The binder covered a largely hydrophobic surface on a thioesterase II family protein from Streptomyces. Aromatic side chains from a helical stretch lay beside nonpolar residues from several strands, with loops at the edges.

Target sequence: MTRYLRRGGPRHDGRLRMFCFPYAGGGASAYAGWQRWLGTGIEVLPVQLPGREGRMTEPRFTDLPALVADLDRELGEELDHPHVLFGHSMGALIAFALAQHRRARGERLPLALLLGAHHGRGHV

The binder was a nanobody, numbered here sequentially along the chain, not by an antibody scheme.

Starting sequence: QVQLVESGGGLVQAGGSLRLSCAASGYIGSILAMGWFRQAPGKEREGVAAMFLSVGFPLYADSVKGRFTISRDKGKNTVYLQMDSLKPEDTATYYCAALFESGGDGFKPQWGQGTQVTVSS

Predicted complex (target, then binder):
């Protein structure tokens, strides 16, 4: 059981998995209620990062490649199942970098990257 | 004030088709996903289809897979539900739902008022 996932997931029931990465200033709790909203066809797995919420006493990663390598090490077994990665803002950067890291290593890739809108800069 | 406007419901014979649409307006920020739920009398509301708009990634309930297709207009916050090979069991009120970005406070779902779909045998 990794500290990147909350207790009780994944359920190993054959469902597609959605790993959801928090945005800057947020945590896994930003995804509370998403499982109910998205229904039973997909398992929603909010990711808890060091330095946030229940991991507040752990230092934050300041180096994206280092965070991504740690995610791959700790979540790799769970990512070897059909999945998608969701991220908004900072979470989108993490999701993208994790997919690229796994691609470079010949590991299972997500079926899709579900990347949220820009920080509003795309509207200027 | 966020508004979700559904249309396209109605009465249809089994085996027929309907196309639902939902347009979102009056929001601040971005919509991450839009989808459809349904509720038949005496039953719980269930998810039917959803789409994450950034890449057009669809999700379907097993009961409608292969019969229903969710789609969108690129550049608009409008989604459609093409409902083919309709069965009496598809009779329900169909609700549009959208997941809105709330300015760093997380993500907030919003619901439409619903449109009736009735499939007669």
């Amino acid at each position: 059981m990794t500290r990147y996932l909350r207790r009780g997931g994944p359920r190993h029931d054959g469902r597609l998995r959605m790993f959801c990465f928090p945005y800057a200033g947020g945590g896994a709790s930003a995804y509370a209620g998403w499982q109910r909203w998205l229904g039973t066809g997909i398992e929603v797995l909010p990711v808890q990062l060091p330095g946030r919420e229940g991991r507040m006493t752990e230092p934050r990663f300041t180096d994206l490649p280092a965070l991504v390598a740690d995610l791959d090490r700790e979540l790799g077994e769970e990512l070897d199942h059909p999945h998608v990665l969701f991220g908004h803002s900072m979470g989108a950067l993490i999701a993208f970098a994790l997919a690229q890291h796994r691609r470079a290593r010949g590991e299972r890739l997500p079926l899709a990257l579900l990347l949220g809108a820009h920080h509003g800069r795309g509207h200027v | 004030q966020v508004q979700l406007v559904e249309s396209g419901g109605g009465l249809v014979q089994a085996g027929g088709s309907l196309r639902l649409s939902c347009a979102a307006s009056g929001y601040i920020g971005s919509i991450l996903a839009m989808g459809w739920f349904r509720q038949a009398p005496g039953k719980e509301r269930e998810g039917v289809a959803a789409m994450f708009l950034s890449v057009g990634f669809p999700l379907y309930a097993d009961s409608v897979k292969g019969r229903f297709t969710i789609s969108r207009d690129k550049g608009k916050n409008t989604v459609y539900l093409q409902m083919d090979s309709l069965k009496p069991e598809d009779t329900a009120t169909y609700y549009c739902a959208a997941l809105f970005e709330s300015g760093g406070d997380g993500f907030k779902p919003q619901w439409g008022q619903g449109t009736q779909v009735t499939v007669s045998s």

All structures were predicted, and every statement about binding rested on computed assessments of their interfaces, not on measurement. Each variant was built on the best design so far, the incumbent, and compared with it.

With p.Glu101Phe in CDR3, the nanobody was predicted to bind more tightly, and this variant became the incumbent. The glutamate had hydrogen-bonded to target His88, whereas the phenylalanine lay against both His88 and Tyr23. Binder Leu59 also reached target Leu38, while binder Gly106 lost a backbone hydrogen bond to Tyr23. Aromatic packing apparently outweighed the lost polar bonds.

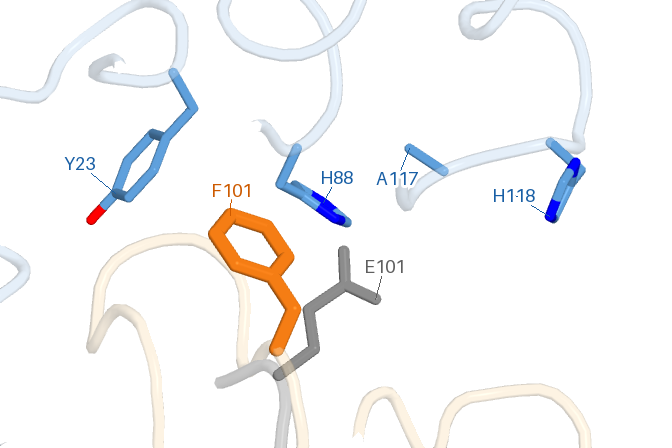
Replacement p.Glu101Phe, with the old side chain gray, the new one orange, and target Tyr23, His88, Ala117 and His118 blue. Here and below, any dashes link polar atoms that lie close in one sampled model; the description keeps to bonds found in a majority of the models.

The CDR3 replacement p.Asp105Gly left predicted binding about the same and was not kept. Neither residue held a stable contact with the target, which probably explained why the charge mattered little.

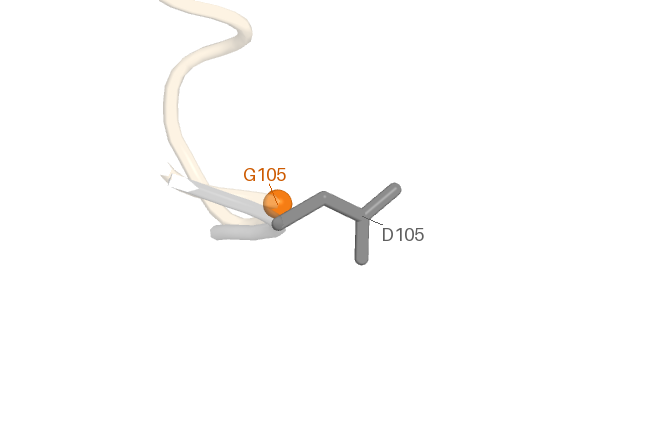
Replacement p.Asp105Gly, with no target residue near enough to draw.

Together, p.Leu99Ile + p.Pro109Asp in CDR3 were expected to help greatly, and both were carried forward. Isoleucine retained leucine's contacts with target Trp34 and Trp37. Aspartate rested against Trp37, which proline had only grazed, and binder Ala97 joined it there. A closer fit around this tryptophan was a plausible cause, though neither replacement was tested alone.

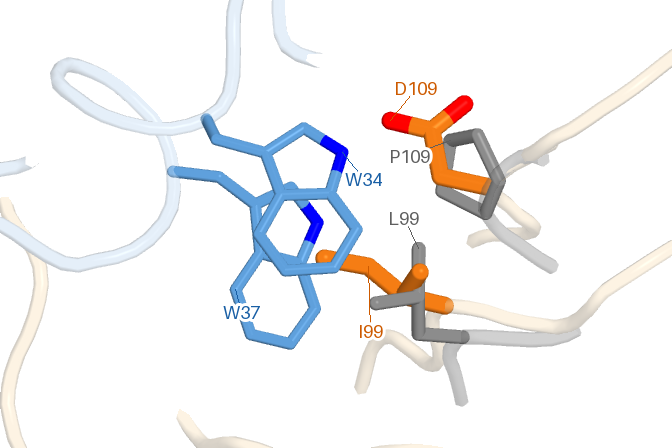
Replacements p.Leu99Ile + p.Pro109Asp beside target Trp34 and Trp37.

The variant p.Leu59Trp + p.Phe107Ile was predicted to bind far more weakly. In the incumbent, CDR2 Leu59 had touched target Ile42, and CDR3 Phe107 had sat among target Tyr23, Ala30, Tyr31, Trp34, Phe86 and His88. The variant could not be placed reliably on the target, so its contacts offered no explanation.

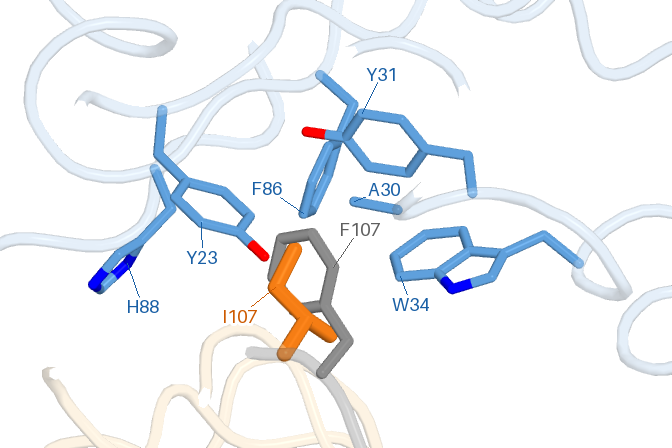
Replacement p.Phe107Ile with target Tyr23, Ala30, Tyr31, Trp34, Phe86 and His88.

Combining p.Phe52Ile + p.Ile99Met was expected to hurt badly. CDR2 Phe52 had spanned target Met18, Trp34, Leu38, Phe86 and Leu114, but isoleucine reached only Leu114, which binder Phe57 no longer touched. Met99 still met both target tryptophans, and binder Ala33 gained contact with Trp37. Losing the ring that bridged helix and strands seemed the likelier cause.

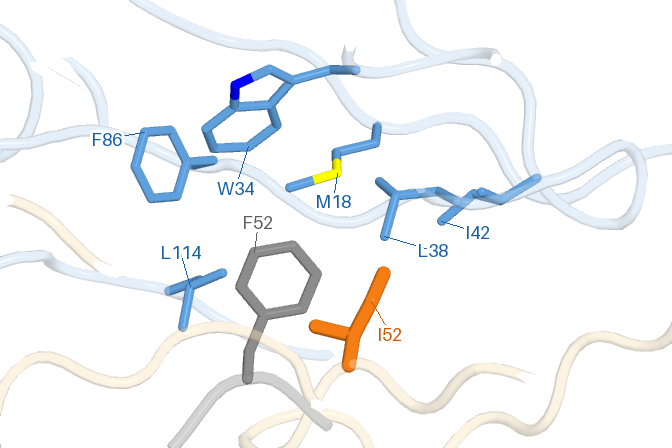
Replacement p.Phe52Ile among target Met18, Trp34, Leu38, Phe86 and Leu114.

On its own, p.Phe107Ile gave a nanobody predicted to bind far more weakly. Isoleucine kept target Tyr23 and Trp34 but lost Ala30, Tyr31, Phe86 and His88, and binder Asp109 came away from target Trp37. Hydrophobicity alone was evidently insufficient: this aromatic pocket appeared to need a broad, flat ring.

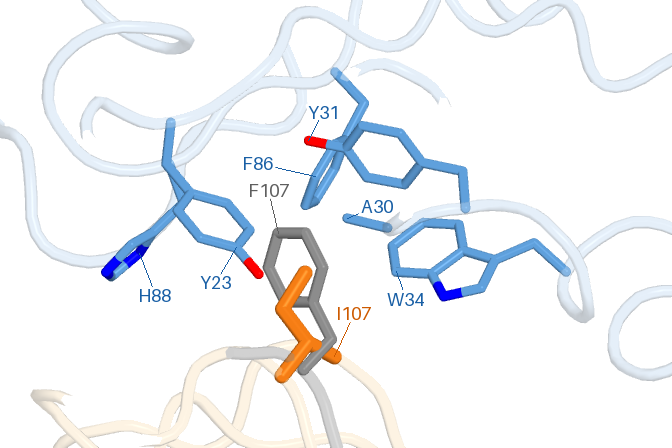
Replacement p.Phe107Ile amid target Tyr23, Tyr31, Trp34, Phe86 and His88.

Much weaker binding was predicted for p.Tyr27Phe + p.Phe107Leu. CDR1 position 27 had no lasting target contact with either ring. Leu107 reached target Tyr23, Tyr31 and Trp34 but missed Ala30, Phe86 and His88, suggesting that a differently branched aliphatic side chain also underfilled the pocket.

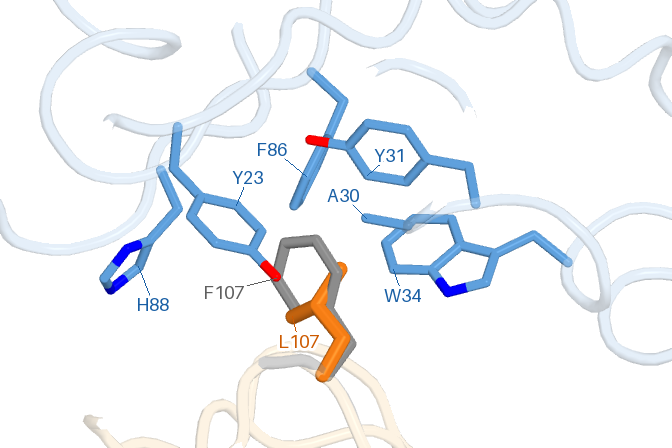
Replacement p.Phe107Leu with target Tyr23, Tyr31, Trp34, Phe86 and His88.

The pair p.Ser30Tyr + p.Val55Gly was expected to hurt. In CDR1, tyrosine leaned on target His88 and Ala117, where serine had merely brushed Ala117. In CDR2, glycine gave up valine's faint contact with target Leu113 and Leu114, and elsewhere binder Asp109 lost its packing against target Trp37. Added loop flexibility may have offset the new contacts, but the two replacements could not be separated.

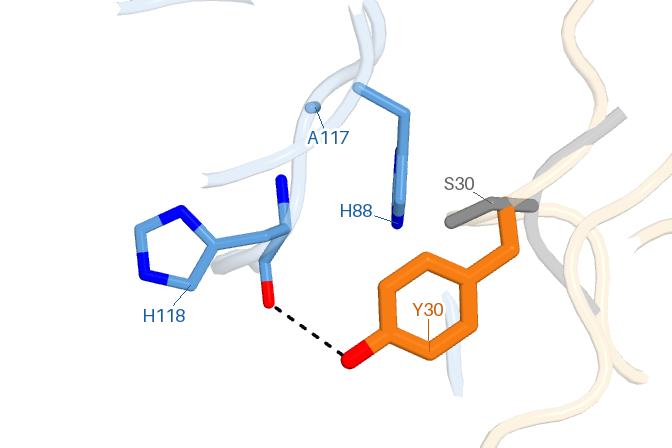
Replacement p.Ser30Tyr near target His88, Ala117 and His118.

With p.Ser54Asp + p.Phe107Trp, the nanobody was predicted to bind much more weakly. CDR2 Ser54 had hydrogen-bonded to the backbone of target Leu115, and aspartate did not. Trp107 retained most of the pocket but lost target Tyr23, while target Trp34 gained binder Leu32 and lost binder Phe52. The broken bond, an oversized ring or both could have been responsible.

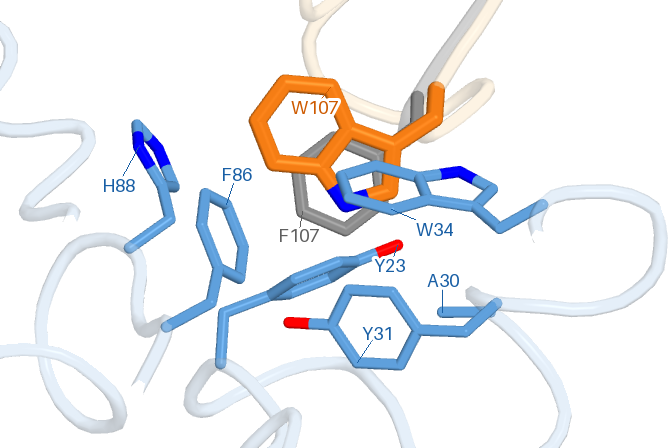
Replacement p.Phe107Trp among target Tyr23, Tyr31, Trp34, Phe86 and His88.

Weaker binding was expected from p.Gly35His + p.Ala97Gln. Histidine in CDR1 added a hydrogen bond to the backbone of target Trp37 and contact with Leu38, where glycine had scarcely reached the target. Glutamine in CDR3, however, lost most of alanine's contact with Trp37. Space there may have been too limited for two larger residues.

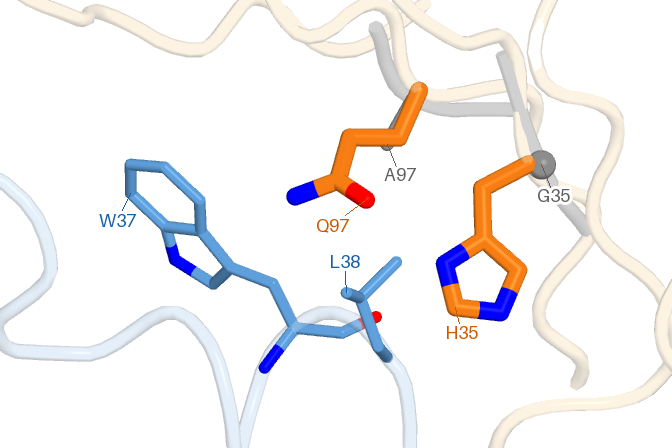
Replacements p.Gly35His + p.Ala97Gln beside target Trp37 and Leu38.

The replacements p.Phe57Thr + p.Ala98Ser were expected to hurt severely. CDR2 Phe57 had covered target Leu16, Val84, Ala112 and Leu114, and the small, polar threonine held none of them. CDR3 position 98 only skimmed target Trp37 in either form, so uncovering the nonpolar patch was the more probable cause.

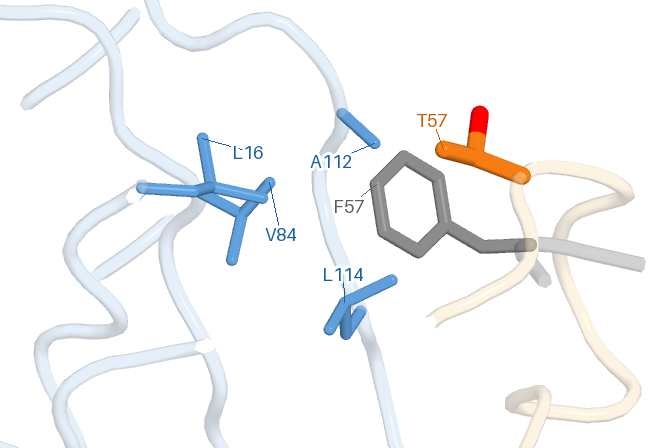
Replacement p.Phe57Thr with target Leu16, Val84, Ala112 and Leu114.

For p.Ile28Thr in CDR1, predicted binding was essentially unchanged, and the incumbent stayed. Neither side chain engaged the target consistently, so the added polarity presumably had little to disturb.

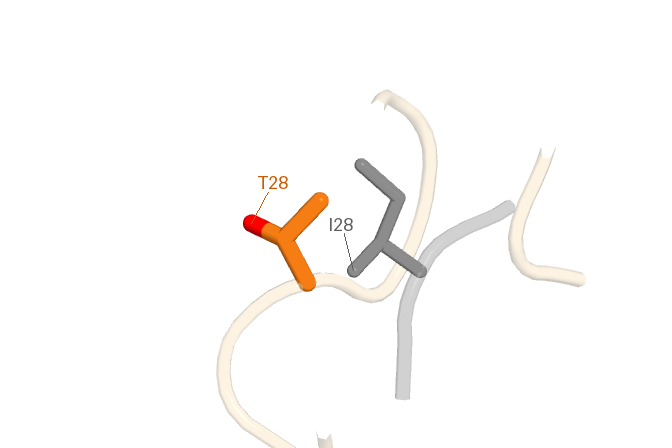
Replacement p.Ile28Thr, with no target residue within drawing distance.

The variant p.Ser30Asn + p.Ser54Tyr was predicted to bind more weakly. Position 30 merely traded a glancing contact with target Ala117 for one with His118. Tyrosine at 54, like aspartate earlier, lost the hydrogen bond to the target Leu115 backbone, which suggested that serine's short reach placed its hydroxyl well.

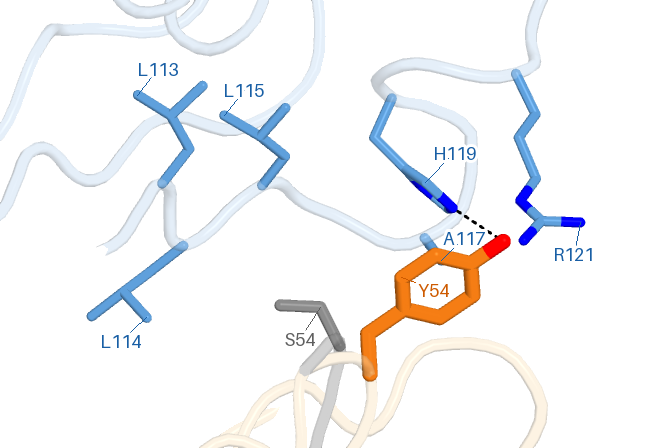
Replacement p.Ser54Tyr near target Leu113, Leu114, Leu115 and Ala117.

A large loss of binding was predicted for p.Gly106Asp in CDR3. Both residues touched target Tyr23 only lightly, but their neighbors changed: binder Asp105 gained packing and a backbone hydrogen bond with Tyr23, while binder Phe107 lost target Ala30. Glycine may have permitted a loop shape that seated Phe107, although the contacts did not account for so large an effect.

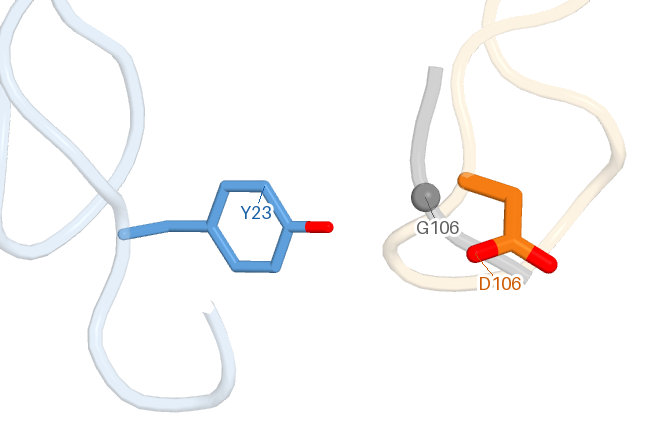
Replacement p.Gly106Asp beside target Tyr23.

In CDR1, p.Ala33Ile was expected to help, and it entered the incumbent. Alanine had hardly reached target Trp37, whereas isoleucine lay against Trp34, Trp37 and Leu38. Binder Phe52 stopped packing against Trp34, and binder Asp109 against Trp37, but filling the space along the helix apparently more than compensated.

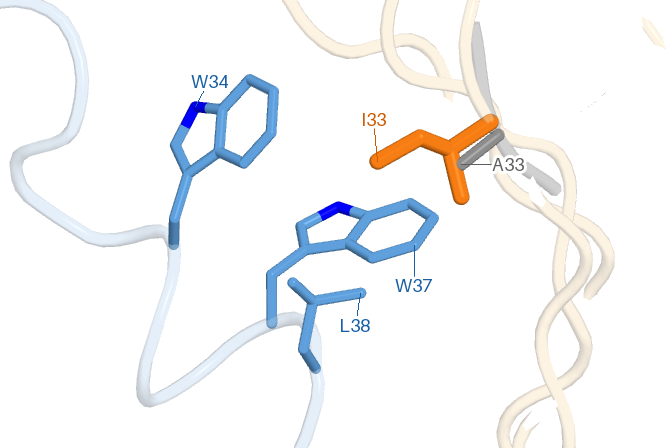
Replacement p.Ala33Ile with target Trp34, Trp37 and Leu38.

The combination p.Ser30Glu + p.Ala97Ser made little predicted difference and was not adopted. Where serine had made only marginal contacts, Glu30 hydrogen-bonded to target His88 and the Ala117 backbone and touched Gly116. Ser97 kept its packing against target Trp37 and added a hydrogen bond to it. Binder Ala50 also met Trp37, while binder Asp109 lost its hydrogen bond there. The cost of stripping water from polar groups may have cancelled the gains.

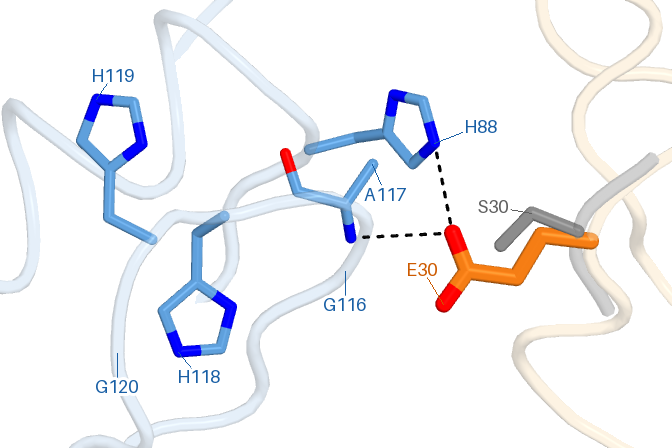
Replacement p.Ser30Glu near target His88, Gly116, Ala117 and His118.

With p.Tyr27Arg + p.Phe52Trp, the nanobody was predicted to bind more weakly. Position 27 remained without a stable contact, and Trp52 met the same target residues as phenylalanine: Met18, Leu38, Phe86 and Leu114. The contacts left the result unexplained, though the bulkier ring may have fitted less comfortably.

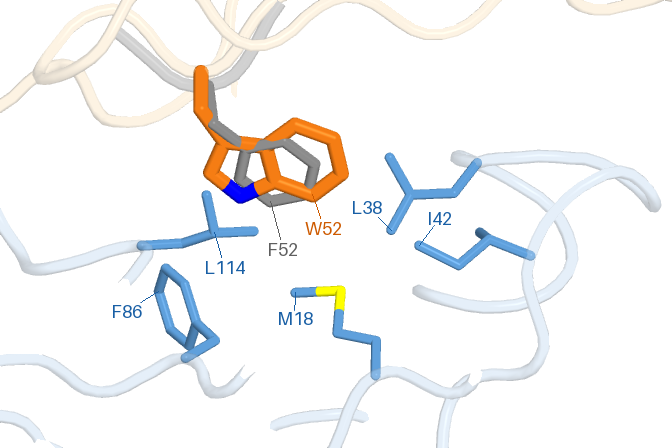
Replacement p.Phe52Trp among target Met18, Leu38, Ile42, Phe86 and Leu114.

The best design overall carried p.Ala33Ile + p.Leu99Ile + p.Glu101Phe + p.Pro109Asp. It was predicted to bind far more tightly than the starting nanobody, and its interface was modelled with confidence.

Final sequence: QVQLVESGGGLVQAGGSLRLSCAASGYIGSILIMGWFRQAPGKEREGVAAMFLSVGFPLYADSVKGRFTISRDKGKNTVYLQMDSLKPEDTATYYCAAIFFSGGDGFKDQWGQGTQVTVSS

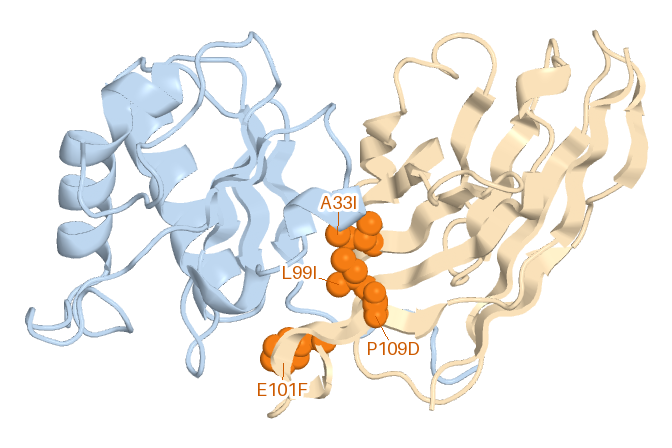
The final complex, with the target pale blue, the binder pale orange, and side chains that differ from the start as orange spheres.

The predictions favored nonpolar side chains matched in size and shape to the target. Binder Phe107 filled the aromatic pocket around target Tyr31, Trp34 and Phe86, and binder Phe101 lay against target Tyr23 and His88. In CDR2, Phe52 bridged helix and strands, Phe57 covered the patch around target Val84 and Leu114, and Leu59 met target Leu38 and Ile42. Around target Trp37, the favored binder residues were isoleucines at 33 and 99, framework Phe37, a small residue at 97 and a hydrogen-bonding Asp109. The predictions also favored keeping binder Ser54 for its bond to the target backbone, and Gly106, perhaps for loop shape.

They disfavored variants that made the phenylalanines at 52, 57 or 107 smaller, or enlarged those at 52 or 107 to tryptophan. Single replacements away from the interface changed little, and extra hydrogen bonds did not reliably improve predicted binding.